# Substitutions at the interface of a nanobody with Babesia prefoldin subunit 6

The target is prefoldin subunit 6 from Babesia, or a domain of it: MEALVVEVNALRQQYRDVAAAHSQLLTQQNECTTELEILEDDAKIYKSTGPILTTQSKSDAMMTITKRMEYIAAELEKKSDAMTSLQKSIEDKCRKLDASSAQQNIARSN

The starting nanobody, numbered sequentially along its chain, is: QVQLQESGGGLVQAGGSLRLSCAASGSNFSIIMMGWYRQAPGKQRELVAAIFSSGPTSYANSVKGRFTISRDNAANTVYLQMNSLKPEDTAVYYCNVLADDDSSGFTRYWGQGTQVTVSS

Here is the predicted structure of the unmutated complex.
Amino acid sequence: MEALVVEVNALRQQYRDVAAAHSQLLTQQNECTTELEILEDDAKIYKSTGPILTTQSKSDAMMTITKRMEYIAAELEKKSDAMTSLQKSIEDKCRKLDASSAQQNIARSN
Amino acid sequence: QVQLQESGGGLVQAGGSLRLSCAASGSNFSIIMMGWYRQAPGKQRELVAAIFSSGPTSYANSVKGRFTISRDNAANTVYLQMNSLKPEDTAVYYCNVLADDDSSGFTRYWGQGTQVTVSS
């Protein structure tokens, strides 16, 4: 009983850690989406004082951003799958706790 | 070179569903990514969803959980299943394909756009 509570709390912490990583990946995805949109905008971003964006440089940048987006998409899927699995495990163990505590309250330690 | 043919738009009530499709045809190209952008009146165009030929998918936060992108590799066709539609989803939806074209290198192709209108 007490071991099951400790186990549930550990799973909840793992869930929070994965959710935080997932949130960071979403931010990176939005940044990539914005960068790609800027490259495609007809209002071109030419820097007269820095590196000049050429047609080949634009193509290289699009390829680089696309590869990064592909990586982030794969990581998001992994984190989402982990969150779903952790949530299911937490739900299953919480059901065991509820069944065991039909007669008594269980101390809630977090 | 790549040609895109879009279909599936229309008018739907809020809470309803639509399915968009876009078929890519042509010769001497390899598809890297297929996806959908949308543009509402008076707003900037935004990425809605993308699917990479290696399998991973990407979604805008505003559509995650409601829209599903998929592809038929044999037909070079991408689909967007749009569920639980909201008036905010009203826009012209554009198919977008990034391809490695033997003659042009990495090149993006755009569809003509299909209107999606969600009434309240």

All structures and binding effects below are model predictions, and experiments might show otherwise.

## The end of CDR3 and the middle of CDR2

The first candidate carries R108T in CDR3, where the arginine lies against target residues L36, E40 and M62 and forms a salt bridge with E40. For the nanobody in complex with its target, this is predicted to be an affinity-reducing change, and the starting sequence remains the working design. The variant cannot be placed reliably on the target. Threonine is short and branches close to the backbone, so it probably cannot span the distance to target E40.

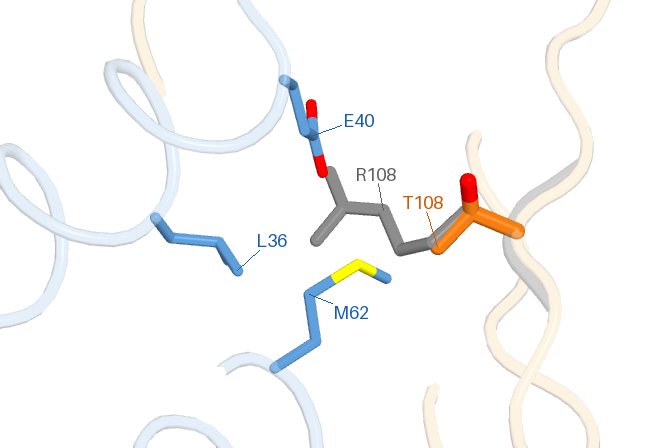
R108T laid onto the earlier design's pose, with the old side chain in gray, the new one in orange and target residues L36, E40 and M62 in blue. Each close-up shows one of several predicted models, with close polar atoms joined by dashes; some don't hold up in repeat predictions, and the text doesn't count them.

The neighboring substitution T107G removes a CDR3 side chain that has no lasting contact with the target. The predicted verdict is improved binding, and G107 enters the working design. The glycine only grazes target M62, but binder R108 gains a salt bridge with target E37. The benefit is therefore likely to be indirect: glycine permits backbone angles that threonine disfavors, which may help the loop present the adjacent residues.

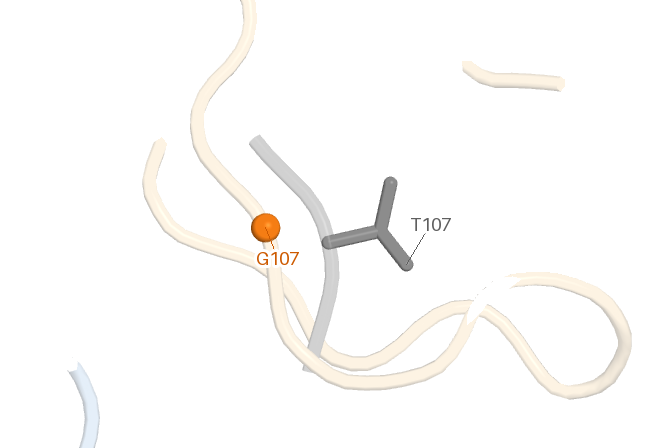
T107G, with no target residue near enough to be drawn.

In CDR2, P56I replaces a proline that rests on target A73 and A74. Binding probably deteriorates in this variant, and the proline stays. Isoleucine still meets those alanines and adds target E70, while binder F52, N61 and F106 gain contacts with target T66, L26 and S59, respectively. However, binder F52 leaves target A73, and binder T57 loses its hydrogen bonds to target E77. Exchanging the rigid ring for a bulkier side chain may shift the loop, at a cost that the new contacts do not repay in this background.

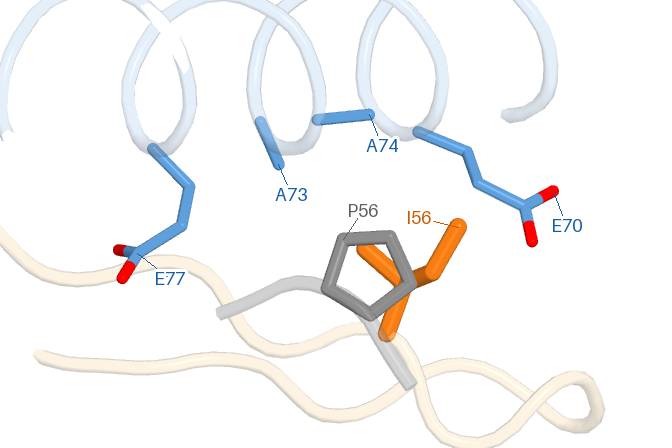
P56I beside target residues E70, A73, A74 and E77.

The candidate S58T/F106V alters both loops. Binder S58 hydrogen-bonds to target Q29, while binder F106 makes a backbone hydrogen bond to target S59 and covers target M62, M63 and T66. Together the substitutions are modelled as an affinity-reducing change, and the pair is set aside. The hydrogen bonds survive, and T58 also presses against target Q29. V106 lies against target S59 and M63 but falls short of M62 and T66, while binder I32 picks up target M63. Reduced coverage of the helix may explain the result, although neither substitution is isolated here.

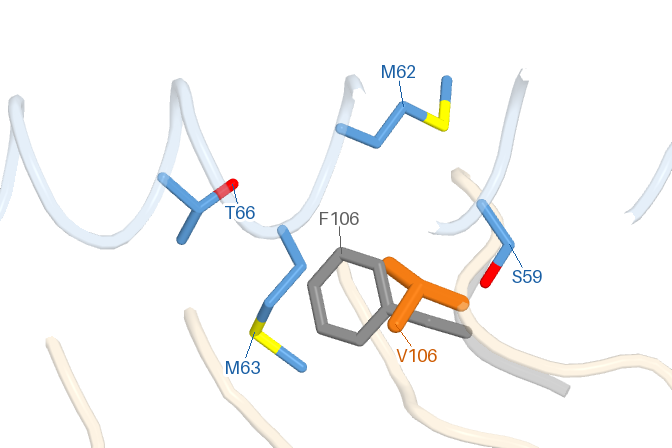
F106V beside target residues S59, M62, M63 and T66.

R108Q replaces the CDR3 arginine, which now forms salt bridges with target E37 and E40 and still lies along L36 and M62. The computed verdict is improved binding, so Q108 joins G107 in the working design. Glutamine hydrogen-bonds to target E40, and elsewhere binder L47 settles against target Q29 and T33 and binder S58 against target A73. A positive charge thus appears dispensable. Taken with R108T, the result suggests that this position needs a polar side chain long enough to reach the glutamate.

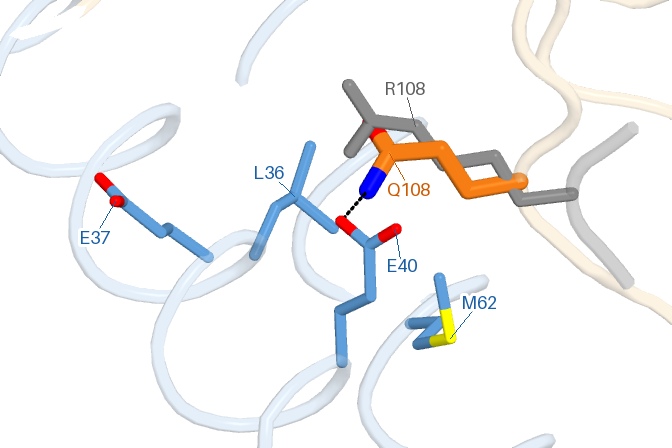
R108Q beside target residues L36, E37, E40 and M62.

## The loops along the target's central helix

L98F puts an aromatic ring in place of a CDR3 leucine that touches target L36 and T66. Binding is predicted to deteriorate sharply, and the substitution is dropped. No dependable bound arrangement emerges. Both side chains are hydrophobic, so the likely difficulty is steric, with the larger, rigid ring fitting poorly between the loop and the target helices.

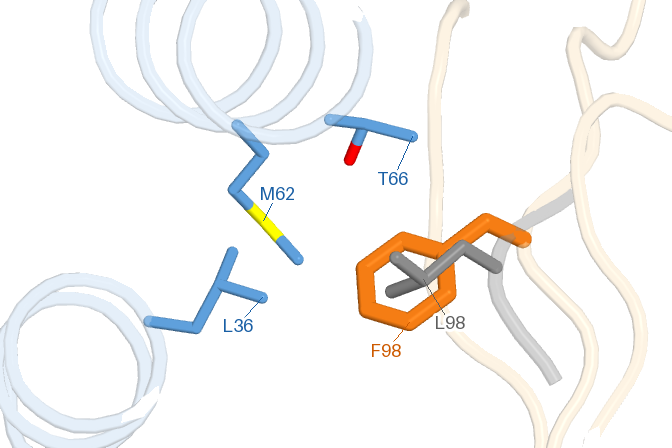
L98F beside target residues L36, M62 and T66.

I32V/F52I trims two side chains: I32 in CDR1, which touches target T66, and F52 in CDR2, which spreads across target M69, E70 and A73. In the modelled complex this is a strongly affinity-reducing change, and neither substitution is kept. The nanobody's position becomes uncertain. A small residue such as target A73 leaves room on a helix for a flat ring, which isoleucine may replace poorly, but the shorter side chain at binder position 32 could also contribute.

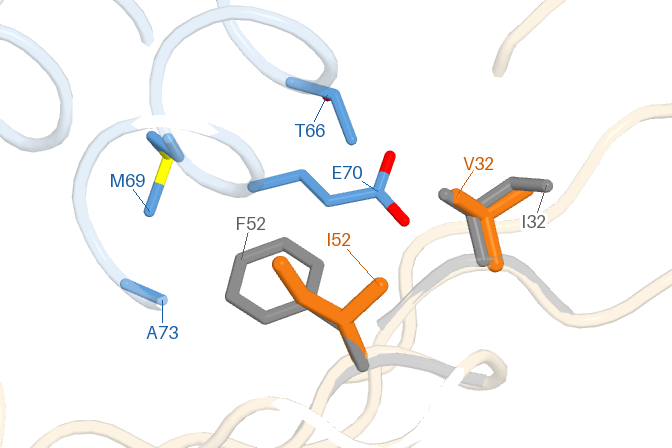
I32V/F52I laid onto the earlier design's pose, with target residues T66, M69, E70 and A73.

S104T adds a methyl group to a CDR3 serine that makes no consistent contact with the target. The predicted verdict is greatly reduced binding, and serine is retained. Threonine just brushes target T55, binder Q108 gains contact with target M62, and binder L98 loses target L36. These modest shifts do not explain so large an effect, although a branched residue might disturb the shape of the loop.

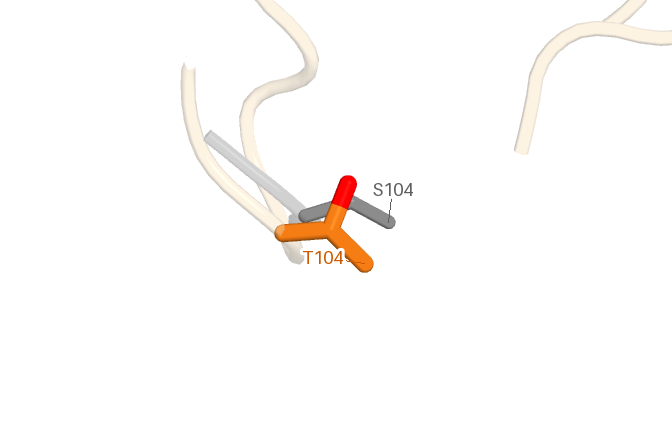
S104T, with no target residue within drawing distance.

T57N changes the CDR2 threonine that hydrogen-bonds to target E77 through its backbone and its side chain. For this variant, binding is expected to deteriorate severely, and the working design is unchanged. The prediction yields no trustworthy placement. Asparagine can also donate hydrogen bonds, so the cause is unclear; its different backbone preferences may unsettle this stretch of CDR2.

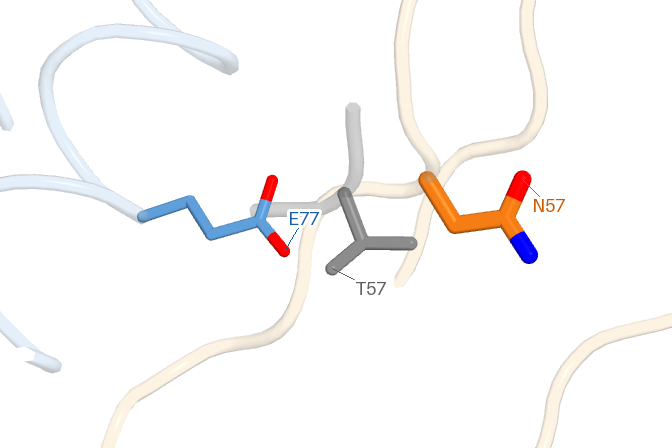
T57N beside target residue E77.

F106L removes the CDR3 ring that covers target M62, M63 and T66, at a position whose backbone bonds to target S59. This is computed to be an affinity-reducing change and is not carried forward. Leucine holds on to the methionines but loses target T66 and the backbone bond. Elsewhere, binder Y37 gains a hydrogen bond to target T33 as binder L47 leaves it, binder L98 meets target M69, and binder S58 trades its bond to target Q29 for contact with target L76. The interface seems to shift as a whole, and the lost hydrogen bonds may outweigh the gains.

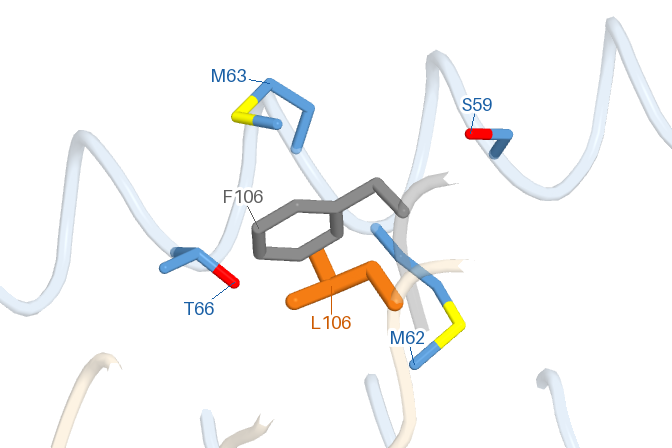
F106L beside target residues S59, M62, M63 and T66.

## The CDR2 face

F52L alone replaces the ring lying over target M69, E70 and A73. The modelled verdict is much reduced binding, and phenylalanine stays. The variant has no well-defined position on the target. Because this substitution is isolated, it suggests that hydrophobicity is insufficient at position 52 and that the broad, flat shape of the ring matters.

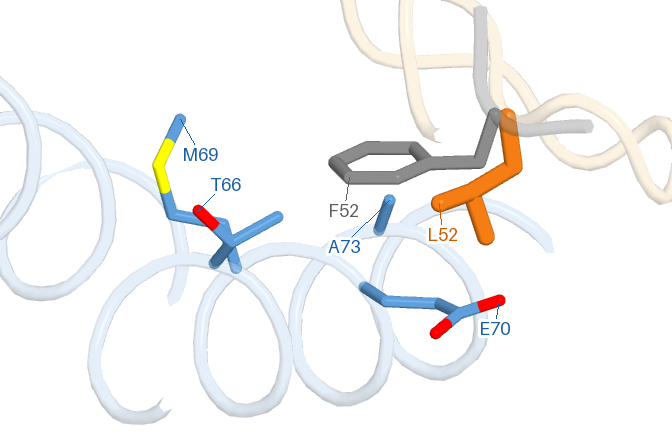
F52L laid onto the earlier design's pose, with target residues T66, M69, E70 and A73.

T57K places a long, positively charged side chain where threonine hydrogen-bonds to target E77. Binding probably persists about unchanged, and the working design keeps threonine. Lysine preserves the backbone bond, loses the side-chain bond and forms no salt bridge with the glutamate. The threonine hydroxyl therefore appears dispensable, and its loss alone is unlikely to account for the T57N result.

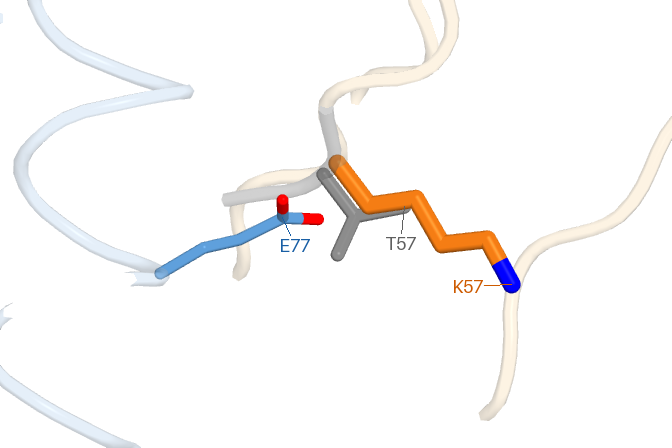
T57K beside target residue E77.

Y59F removes the hydroxyl from a CDR2 tyrosine that only skims target L26. For the complex, this is predicted to be an affinity-reducing change, so tyrosine remains. Phenylalanine makes the same marginal contact, and the contacts offer no explanation for the difference.

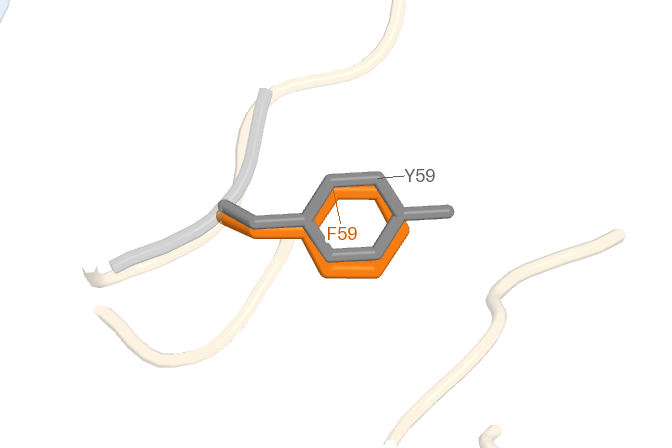
Y59F, with no target residue close enough to appear.

F52Y/G105I adds a hydroxyl to the ring over target M69, E70 and A73, and a branched side chain to a CDR3 glycine that lightly touches target S59. The computed verdict is greatly reduced binding, and both substitutions are discarded. The nanobody docks differently: Y52 lies against target A19, S23 and L26 and hydrogen-bonds to target H22 and the backbone of A19, while I105 meets target N9. Either the hydroxyl or the loss of glycine may be incompatible with the original fit, and new contacts elsewhere need not signal a better interface.

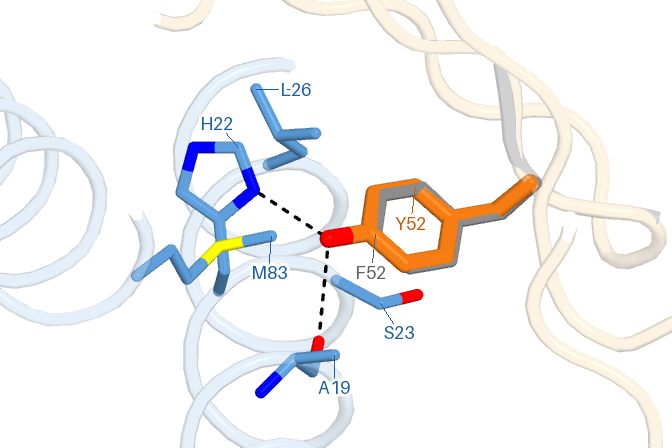
F52Y with the old binder laid onto the new pose, beside target residues A19, H22, S23, L26 and M83.

## The hydrophobic side of CDR3 and the CDR2 turn

L98I/F106V changes the leucine touching target L36 and T66, together with the phenylalanine that covers target M62, M63 and T66 and bonds through its backbone to S59. The pair is predicted to be an affinity-enhancing change, and both substitutions enter the working design. I98 retains target T66 but not L36. V106 keeps the backbone bond and sits against target S59, M62 and M63, while binder I32 gains target M63. These compact, branched side chains may let CDR3 lie closer to the helix. Since F106V fares worse alongside S58T in an earlier background, and L98I is not tested alone, the credit belongs to the combination.

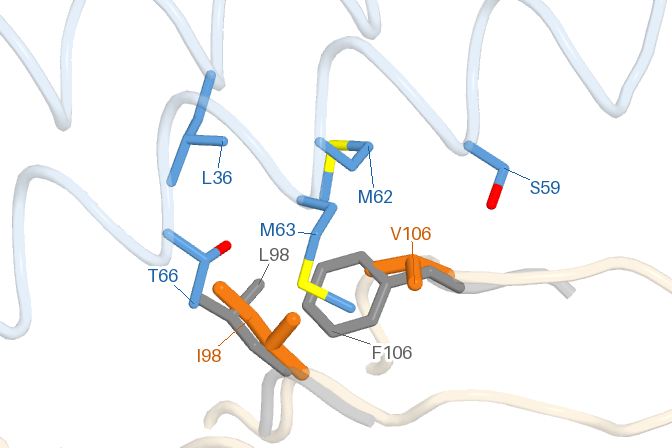
L98I/F106V beside target residues L36, S59, M62, M63 and T66.

S54Y replaces the CDR2 serine that hydrogen-bonds to target E70. The predicted verdict is severely reduced binding, and serine stays. No reliable complex is obtained. Tyrosine also has a hydroxyl, but carries it at the far end of a large ring, which probably crowds the helix and cannot reproduce the close approach of serine.

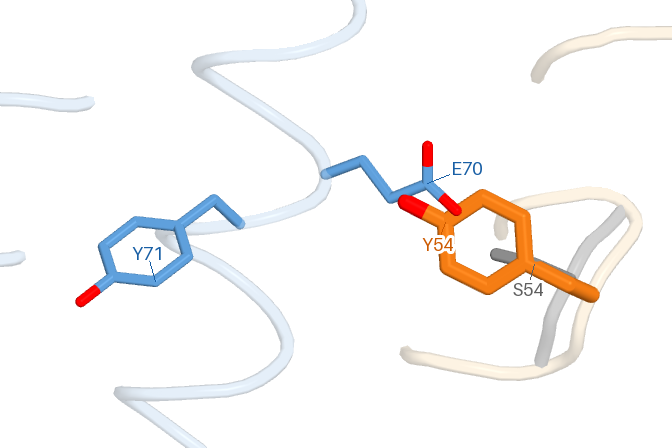
S54Y laid onto the earlier design's pose, with target residues E70 and Y71.

T57K is now made in the design containing I98 and V106, where threonine still bonds to target E77 through backbone and side chain. Binding again probably persists at about the same level, and lysine is not adopted. Only the backbone bond remains, as before, which suggests that the tolerance for lysine does not depend on these CDR3 changes.

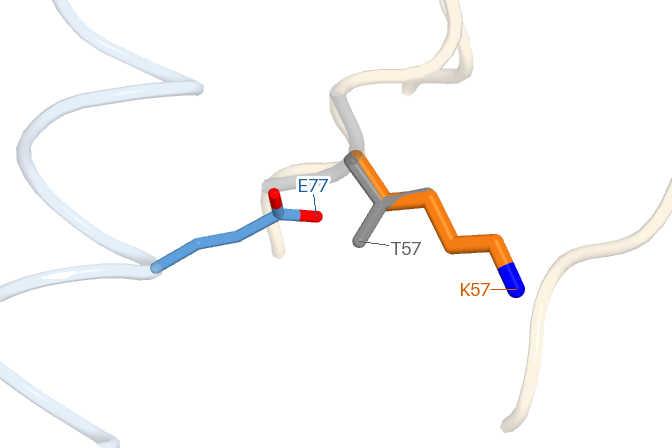
The T57K substitution and target residue E77.

P56I/S58T replaces the proline resting on target A73 and A74 and the serine that bonds to target Q29 and touches A73. In the modelled complex this is a roughly affinity-neutral change, and the working design stands. Each new residue preserves its predecessor's contacts, and I56 adds target E70. As with P56I alone, binder F52 loses target A73 and binder T57 loses its bonds to target E77. Here, however, framework residue R45 gains a salt bridge with target E40 and binder I98 reaches target L36. These gains may offset the losses, but the background has also changed, so the compensation cannot be assigned to S58T.

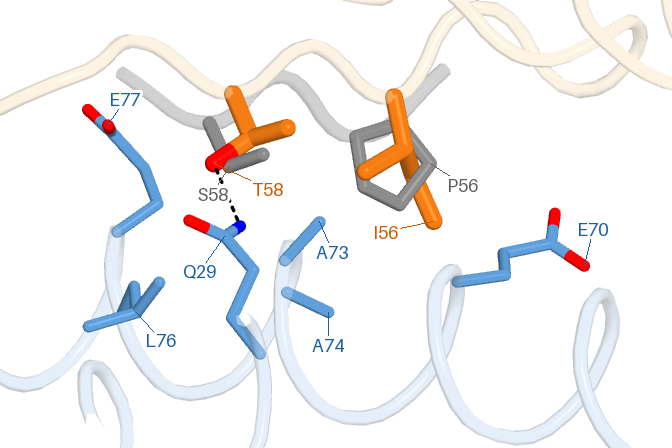
P56I/S58T beside target residues Q29, E70, A73, A74, L76 and E77.

## The interface as a whole

The best design carries L98I/F106V/T107G/R108Q and has the sequence: QVQLQESGGGLVQAGGSLRLSCAASGSNFSIIMMGWYRQAPGKQRELVAAIFSSGPTSYANSVKGRFTISRDNAANTVYLQMNSLKPEDTAVYYCNVIADDDSSGVGQYWGQGTQVTVSS

It is predicted to bind far better than the starting nanobody, with moderate confidence in the modelled interface. The framework contributes alongside the loops: binder Y37 and L47 lie against target T33, binder N61 touches target L26, binder K64 hydrogen-bonds to target H22 and S80, and binder W110 hydrogen-bonds to target E40.

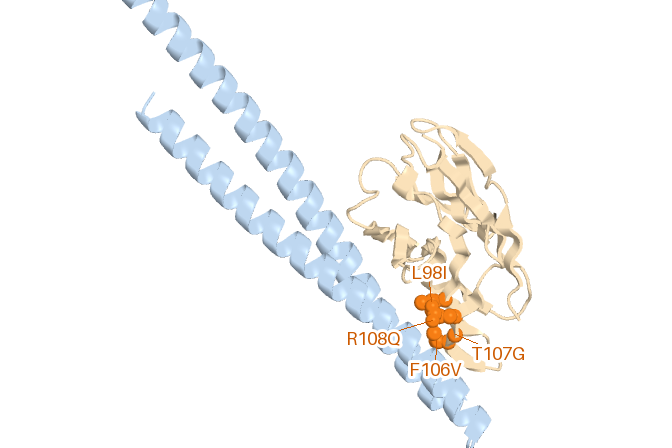
The whole final complex, with the target in pale blue, the binder in pale orange and the side chains that differ from the start as orange spheres.

In CDR2, the predictions favor keeping the starting residues. These include phenylalanine at 52 over target M69, E70 and A73, a small hydrogen-bonding residue at 54 for target E70, proline at 56 against target A73 and A74, and a small hydroxyl-bearing residue at 58 for target Q29. Position 57 accepts threonine or lysine, both of which keep the backbone bond to target E77, and tyrosine is preferred to phenylalanine at 59.

In CDR3, the predictions favor isoleucine at 98 paired with valine at 106, which together with CDR1 residue I32 cover the target helix from S59 to T66. They also favor glycine at 107 and a long polar side chain at 108 that reaches target E40, with glutamine ahead of arginine. They argue against aromatic bulk at 54 or 98, leucine at 52 or 106, asparagine at 57, and threonine at 108 or at 104, even though the latter position scarcely meets the target.